Interviewer: How does a nanobody grip a site where a strand's polar backbone lies beside greasy helical side chains and charged glutamates? That is the problem posed by our target, the cytotoxic translational repressor of a Fretibacterium toxin-antitoxin stability system.

Target sequence: MMWTVTVMPTAEKQLARIPNPDKGRILAAIVALEDGIEGRDVRPLAGGRDYRLRVGKWRVLMDVDDENLAIYINRVGPRGDVYK

Starting nanobody: QVQLVESGGGLVQAGGSLKVSCAASGRTSSLVITAWFRQAPGKEREFVSGIVRQVLTIYADSVKGRFTISRDNTKNTVSLQMDSLKPEDTAVYYCAATSSTTLRTRRVSQYDYWGQGTQVTVSS

A model of the two together, with the target as the first chain:
């Protein structure tokens, strides 16, 4: 089952500032979400549809909409900074 | 307003190599994904390879290890080096691109801009 994955404006800016090879690793993990979140290093956050994807030292915050098969990438950053 | 023009197609014997290129012009700085698709007679257009945000290369399973996608930012050109070619690789190869931040990387509907295609024929 195929999901639509959208990188939101804030996450785009954050991702653009991350140097390779980490940018590439994060992008690979984000592209893989087109196949869904099952089997990936994803944990729910308190309340709602918010989830965290882990990619090494980086965190990807996302909104997972099961009804519409859509994932919205809201923030990308290091563990300590991403939740602001 | 992006225009894509493919080149480099031709006839090659099985086991041989061929390089196809895609020159992009217009507002190319906004492009997020550039990809190659191919279409054999009587079949649907299928994903071959792509570059996401100028960094991540992806490949269809059927071409991994044989095809290499690359990009020259100074010339706005994306190329596909095709090695160890097989008759089943025979198809029209299309360059495609999008400025959308929505990722359906292997889906034809994701791509807003298309080239005219270049024929690749692999004889046995």
């Amino acid at each position: 089952m195929m999901w639509t994955v959208t990188v939101m404006p804030t996450a785009e800016k954050q991702l653009a500032r991350i140097p390779n090879p980490d940018k590439g690793r994060i992008l690979a993990a984000i592209v893989a979400l087109e196949d869904g979140i099952e089997g990936r290093d994803v944990r729910p956050l308190a309340g709602g549809r918010d989830y965290r994807l882990r990619v090494g030292k980086w965190r990807v915050l996302m909104d997972v909409d099961d009804e519409n098969l859509a994932i919205y990438i809201n923030r990308v950053g290091p563990r300590g900074d991403v939740y602001k | 307003q992006v225009q894509l023009v493919e080149s480099g197609g031709g006839l090659v014997q099985a086991g041989g190599s061929l390089k196809v290129s895609c020159a992009a012009s217009g507002r190319t700085s906004s492009l997020v994904i550039t990809a190659w698709f191919r279409q054999a007679p009587g079949k649907e257009r299928e994903f071959v390879s792509g570059i996401v945000r100028q960094v991540l290369t992806i490949y269809a399973d059927s071409v991994k290890g044989r095809f290499t996608i690359s990009r020259d930012n100074t010339k706005n050109t994306v190329s596909l080096q095709m090695d160890s070619l097989k008759p089943e690789d025979t198809a029209v190869y299309y360059c495609a691109a999008t400025s959308s931040t929505t990722l359906r990387t292997r889906r034809v509907s994701q791509y807003d801009y298309w080239g005219q295609g270049t024929q690749v024929t692999v004889s046995s």

Designer: Every structure and outcome here is computed, not measured. The binder's CDR3 loop pairs with the target strand at Val5 and Val7, while CDR2 meets the helix bearing Leu27 and Val31. Numbering is sequential along each chain: the residues we discuss up to 34 are the target's, and those from 52 onward are the binder's.

Interviewer: The first trial is Arg107Ile, at a CDR3 arginine resting against target Met2. What happens?

Designer: The score is about level, so the start remains the working design. Isoleucine also rests on Met2, suggesting that this contact needs no charge.

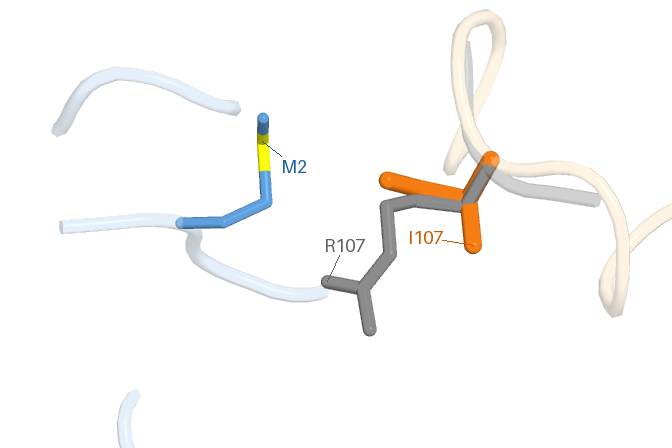
Arg107Ile beside target Met2, with the old side chain gray, the new one orange and target residues blue. In every panel, a dashed line is a polar contact in that particular model; the text follows the consensus of the predictions, so the two can differ.

Interviewer: What about Thr101Tyr with Arg106Ile? Thr101 hydrogen-bonds to the target's Val7 backbone and touches Glu12, while Arg106 grazes Met2 and Glu34.

Designer: That pair is far inferior by the score, and no reliable pose emerges. Tyrosine may crowd the strand pairing, though either swap could be responsible.

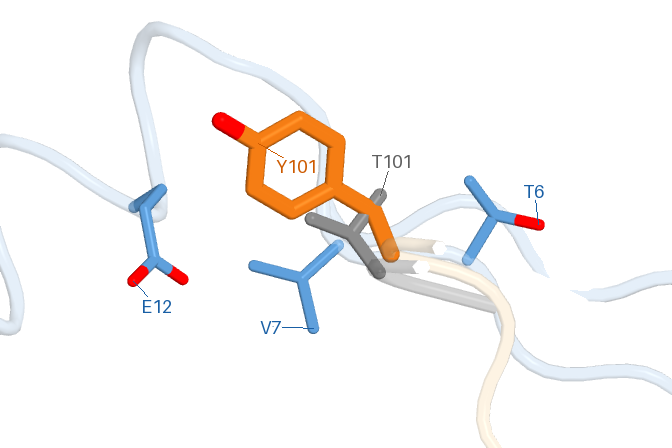
Thr101Tyr with target Thr6, Val7 and Glu12.

Interviewer: And Val55Gly with Leu103Glu? CDR2's Val55 skims target Asn20, Lys23, Gly24 and Leu27. Leu103 lies against Val5 and shares a backbone hydrogen bond with it.

Designer: By the score, this is far inferior, and the binder cannot be placed with confidence. A carboxylate probably suits the greasy surface near Glu34 poorly, and glycine may also loosen CDR2.

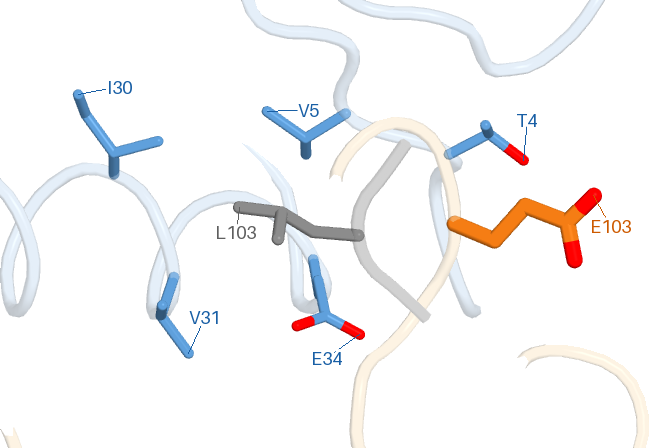
Leu103Glu, laid onto the earlier design's pose, with target Thr4, Val5, Ile30, Val31 and Glu34.

Interviewer: Suppose Leu103Phe comes with Arg107Ala, changing the residues on target Val5 and Met2?

Designer: The result is superior by the score and becomes the working design. Phe103 keeps the backbone bond and reaches Val7, Ile30, Val31 and Glu34. Ala107 has no lasting contact, and binder Arg104 loses its hydrogen bond to Thr4. The ring plausibly fills the groove between strand and helix, but the two swaps aren't separated.

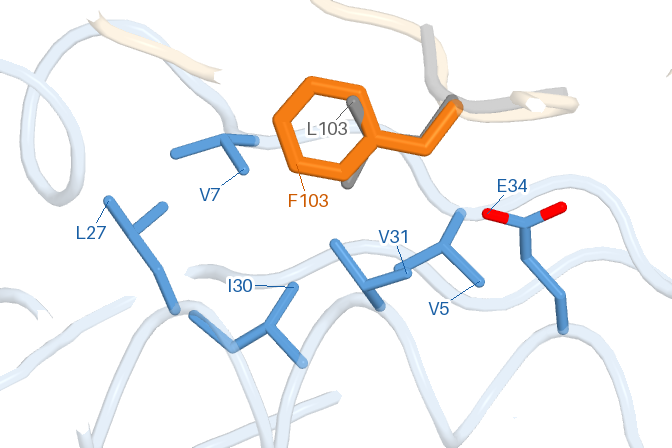
Leu103Phe among target Val5, Val7, Leu27, Ile30, Val31 and Glu34.

Interviewer: How do Arg53Tyr and Thr101Asn fare? CDR2's Arg53 forms a salt bridge with target Glu12 and touches Leu27, and Thr101 bonds to Val7.

Designer: They are superior by the score, and both carry forward. Tyr53 hydrogen-bonds to Glu12 and lies against it and Leu27. Asn101 keeps the backbone pairing but trades its other Val7 bond for one to Glu12, and binder Val52 now meets Val31. Tyrosine may suit this partly polar, partly greasy patch, though this trial alone can't assign credit.

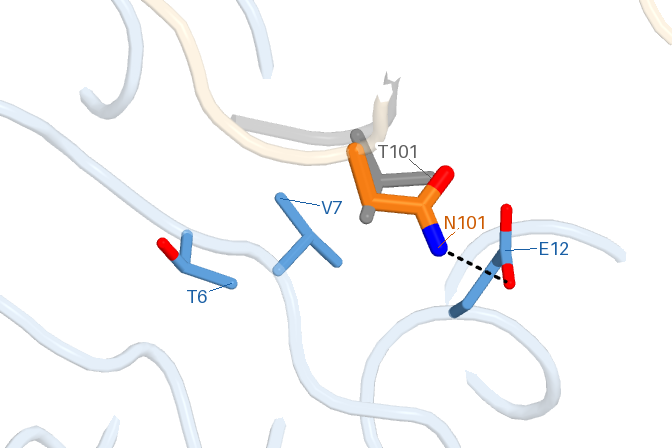
Thr101Asn with target Thr6, Val7 and Glu12.

Interviewer: Phe103Tyr adds a hydroxyl to the ring touching target Val7, Ile30, Val31 and Glu34. What follows?

Designer: It is inferior by the score. The ring keeps those contacts and adds packing on Val5, while Val52 leaves Val31. Burying a hydroxyl probably costs favorable interactions with water.

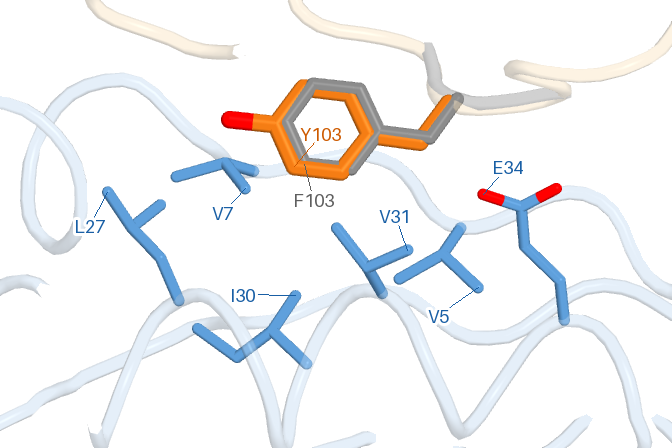
Phe103Tyr among target Val5, Val7, Leu27, Ile30, Val31 and Glu34.

Interviewer: Take Val52Glu with Thr105Leu. Val52 touches target Val31, and Thr105 hydrogen-bonds to Glu34 through both backbone and side chain.

Designer: Together they are far inferior by the score, with no trustworthy pose. Either a charge beside Val31 or the loss of threonine's hydroxyl could explain that.

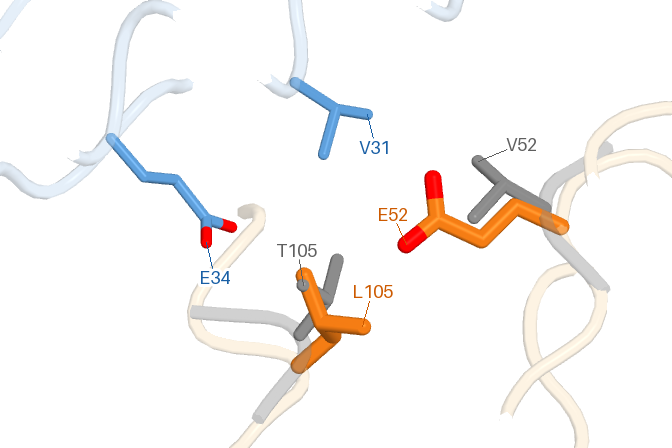
Thr105Leu and Val52Glu with target Val31 and Glu34.

Interviewer: What of Phe103Met with Arg106Asn, replacing the ring in the groove and an arginine that just brushes target Glu34?

Designer: The score hardly moves, and the working design stays. Met103 keeps the Val5 backbone bond without the ring's packing, and Asn106 makes no consistent contact. The contacts don't explain the tie.

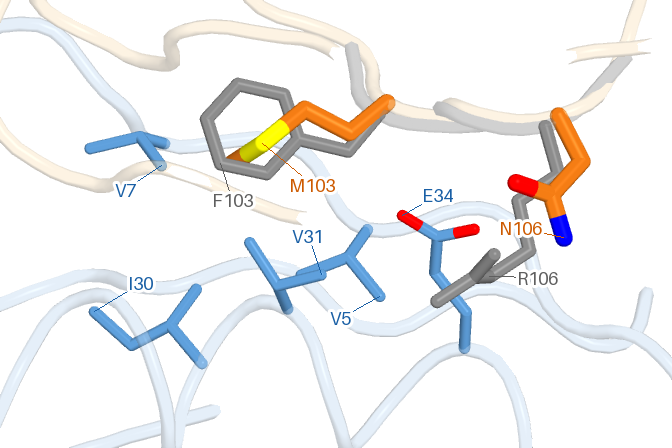
Phe103Met and Arg106Asn with target Val5, Val7, Ile30, Val31 and Glu34.

Interviewer: And Phe103Ser alone, in that same groove?

Designer: Serine is far inferior by the score. It keeps the backbone bond, touches Val5 and hydrogen-bonds to Glu34, but a small polar residue likely leaves the greasy surface uncovered.

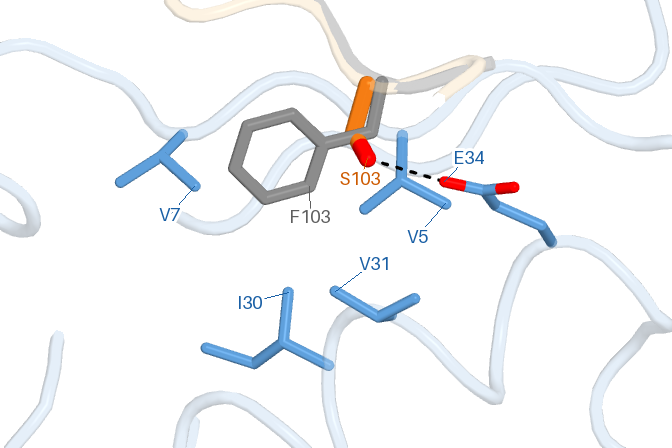
Phe103Ser with target Val5, Val7, Ile30, Val31 and Glu34.

Interviewer: Now pair Phe103Arg, in the groove, with Leu56Met, where CDR2 leans on target Leu27, Ala28 and Val31.

Designer: This trial comes out far inferior by the score. Met56 keeps leucine's contacts, but Arg103 retains only its backbone bond. Asn101 loses its Val7 pairing and Val52 leaves Val31, despite new contacts from Asn101 to Thr6 and Arg104 to Met2. Charge in the groove is the likelier cause.

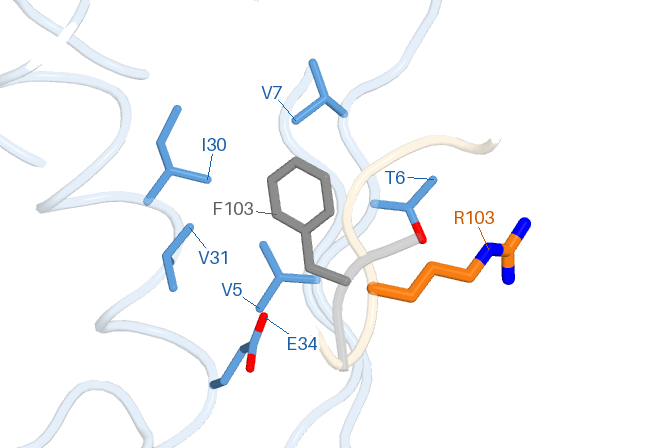
Phe103Arg with target Val5, Thr6, Val7, Ile30, Val31 and Glu34.

Interviewer: What if Leu56Met, on the helix, comes with Asn101Met, replacing the asparagine bonded to target Val7 and Glu12?

Designer: By the score, it is inferior. Met56 loses Leu27, while Met101 keeps the backbone pairing and touches Val7 and Glu12. Neither position 101 nor Tyr53 now bonds to Glu12, and Thr102 slips off Thr4. Depriving that carboxylate of partners may contribute.

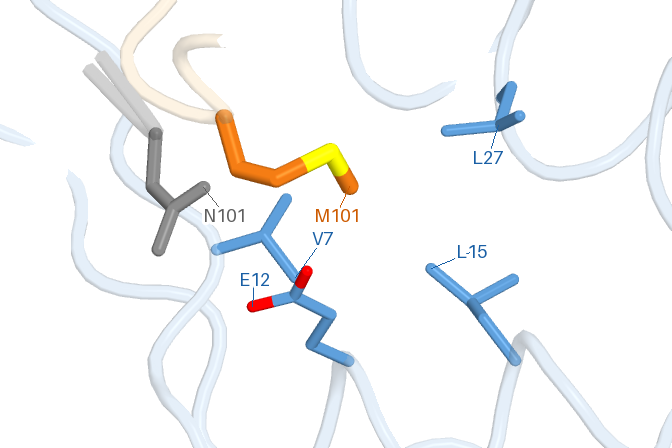
Asn101Met with target Val7, Glu12, Leu15 and Leu27.

Interviewer: Asn101Thr returns that same Glu12-bonded position to its starting residue. How does it compare?

Designer: It is superior by the score and joins the working design. Threonine gives up the Glu12 bond, regains the extra bond to Val7's backbone and nestles against Val7, apparently a better fit for the strand. This also implies that Arg53Tyr drove the earlier gain.

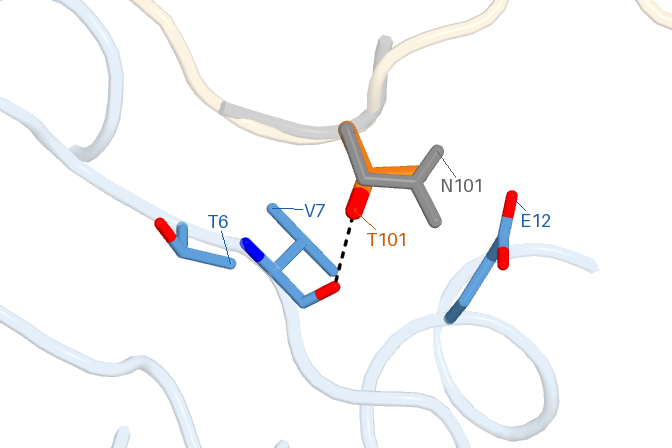
Asn101Thr with target Thr6, Val7 and Glu12.

Interviewer: Consider Val52Phe with Tyr53Phe. Val52 sits on target Val31, and Tyr53 bonds to Glu12 while touching Leu27.

Designer: The pair is far inferior by the score. Phe52 only grazes Leu27 and Val31, and Phe53 keeps Leu27 but loses Glu12. Thr105 loses its packing on Glu34, although Val55 gains Lys23 and Arg104 bonds to Thr4. The missing hydroxyl, the added bulk or both may be responsible.

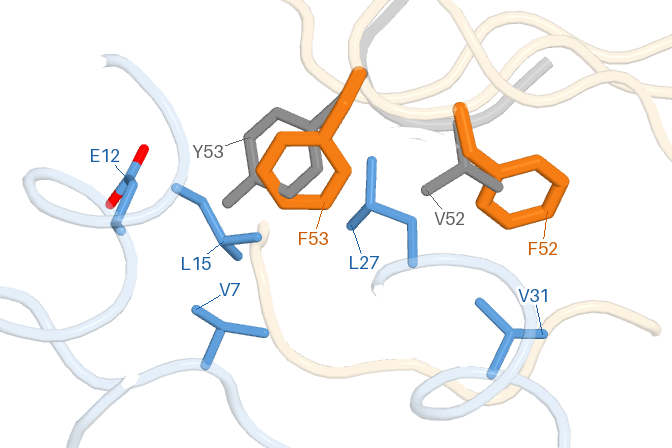
Tyr53Phe and Val52Phe with target Val7, Glu12, Leu15, Leu27 and Val31.

Interviewer: With Thr101 restored, Phe103 touches target Val5, Val7, Ile30, Val31 and Glu34. What does Phe103Tyr do here?

Designer: Here it is far inferior by the score. The ring loses its packing against Val5, as Tyr53 does against Glu12. Again the groove seems to disfavor a hydroxyl.

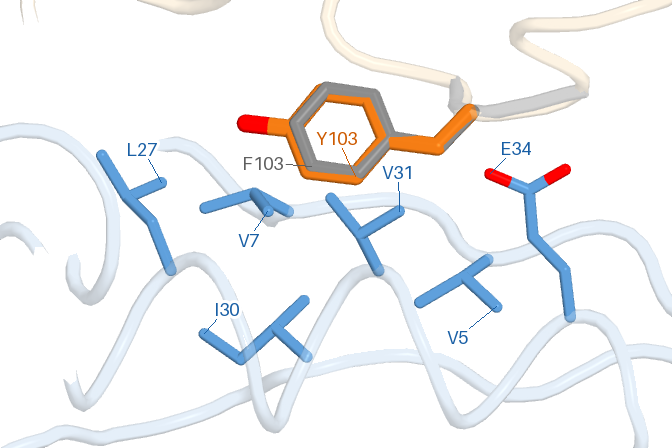
Phe103Tyr among target Val5, Val7, Leu27, Ile30, Val31 and Glu34.

Interviewer: And Thr102Asn, at a threonine that touches target Thr4 and hydrogen-bonds to Thr6?

Designer: That swap is inferior by the score. The Thr6 bond survives and Thr105 gains Val31, but the Thr4 contact goes. Threonine's branched shape probably suits an extended strand better.

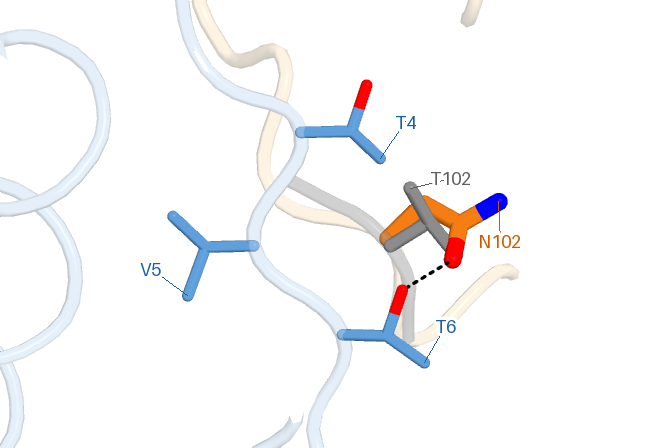
Thr102Asn with target Thr4, Val5 and Thr6.

Interviewer: What about Thr105Asn, where threonine both bonds to and lies against target Glu34?

Designer: Asparagine is inferior by the score. It keeps a side-chain bond to Glu34 but loses the backbone bond and the packing, suggesting that geometry matters as well as polarity.

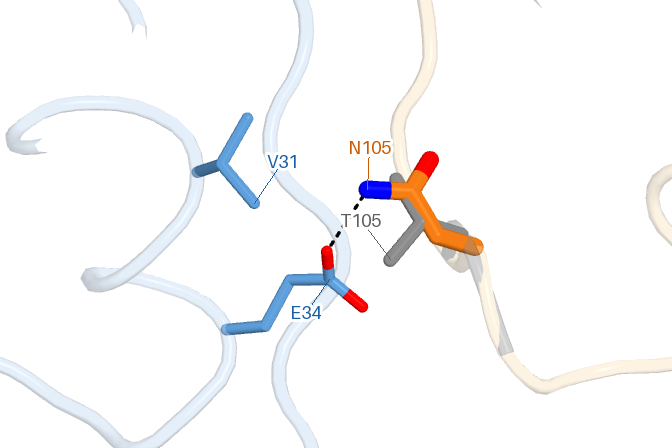
Thr105Asn with target Val31 and Glu34.

Interviewer: Suppose Thr102Ser accompanies Phe103Tyr, changing the partner of target Thr4 and Thr6 along with the ring in the groove?

Designer: By the score, that is far inferior. Ser102 bonds to and touches Thr6 but loses Thr4. Tyr103 keeps its backbone bond, with its packing reduced to Val7. Tyrosine alone is already costly, so serine's share is unclear.

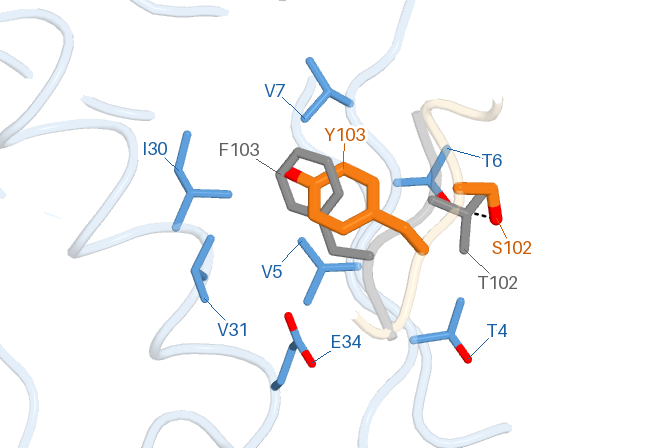
Phe103Tyr and Thr102Ser with target Thr4, Val5, Thr6, Val7, Ile30, Val31 and Glu34.

Interviewer: And Val55Thr, at a valine now resting on target Asn20?

Designer: The score is essentially unchanged, so valine stays. Threonine touches Leu27 instead, and its similar shape may be enough at this peripheral position.

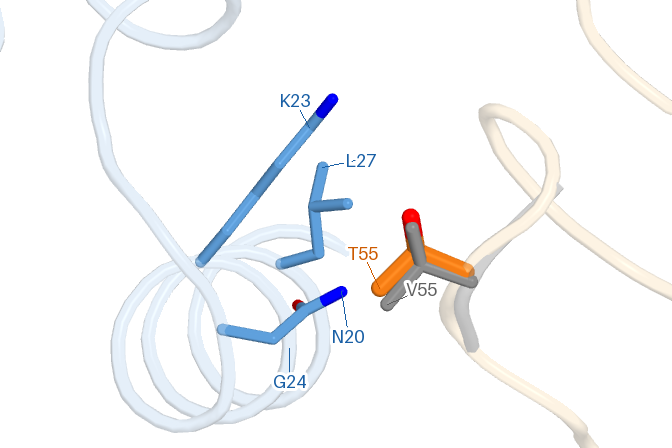
Val55Thr with target Asn20, Lys23, Gly24 and Leu27.

Interviewer: Which design is best overall?

Designer: The one carrying Arg53Tyr, Leu103Phe and Arg107Ala. It is far superior to the start by the score, and its interface is predicted with confidence.

Final sequence: QVQLVESGGGLVQAGGSLKVSCAASGRTSSLVITAWFRQAPGKEREFVSGIVYQVLTIYADSVKGRFTISRDNTKNTVSLQMDSLKPEDTAVYYCAATSSTTFRTRAVSQYDYWGQGTQVTVSS

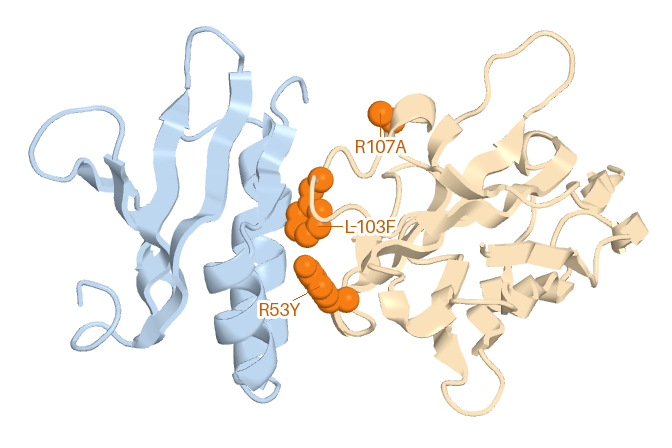
The whole final complex, with the target pale blue, the binder pale orange and side chains that differ from the start as orange spheres.

Interviewer: So what does this target want from a binder?

Designer: The predictions favor a CDR3 paired with the backbone of target Val5 and Val7, with a large nonpolar residue at 103. Phenylalanine fills the groove, and methionine ties with it when accompanied by Arg106Asn. They favor threonine at 101 for Val7, at 102 for Thr4 and Thr6, and at 105 for Glu34. In CDR2, they favor Tyr53 spanning Glu12 and Leu27, with nonpolar Val52 and Leu56 against the helix. Positions 55, 106 and 107 appear more tolerant.

They argue against tyrosine or serine at 103 and asparagine in place of those threonines. Charge at 52 or 103, bulk at 52 or 101, and removing the hydroxyl at 53 or 105 also look unfavorable, though that evidence comes from paired swaps.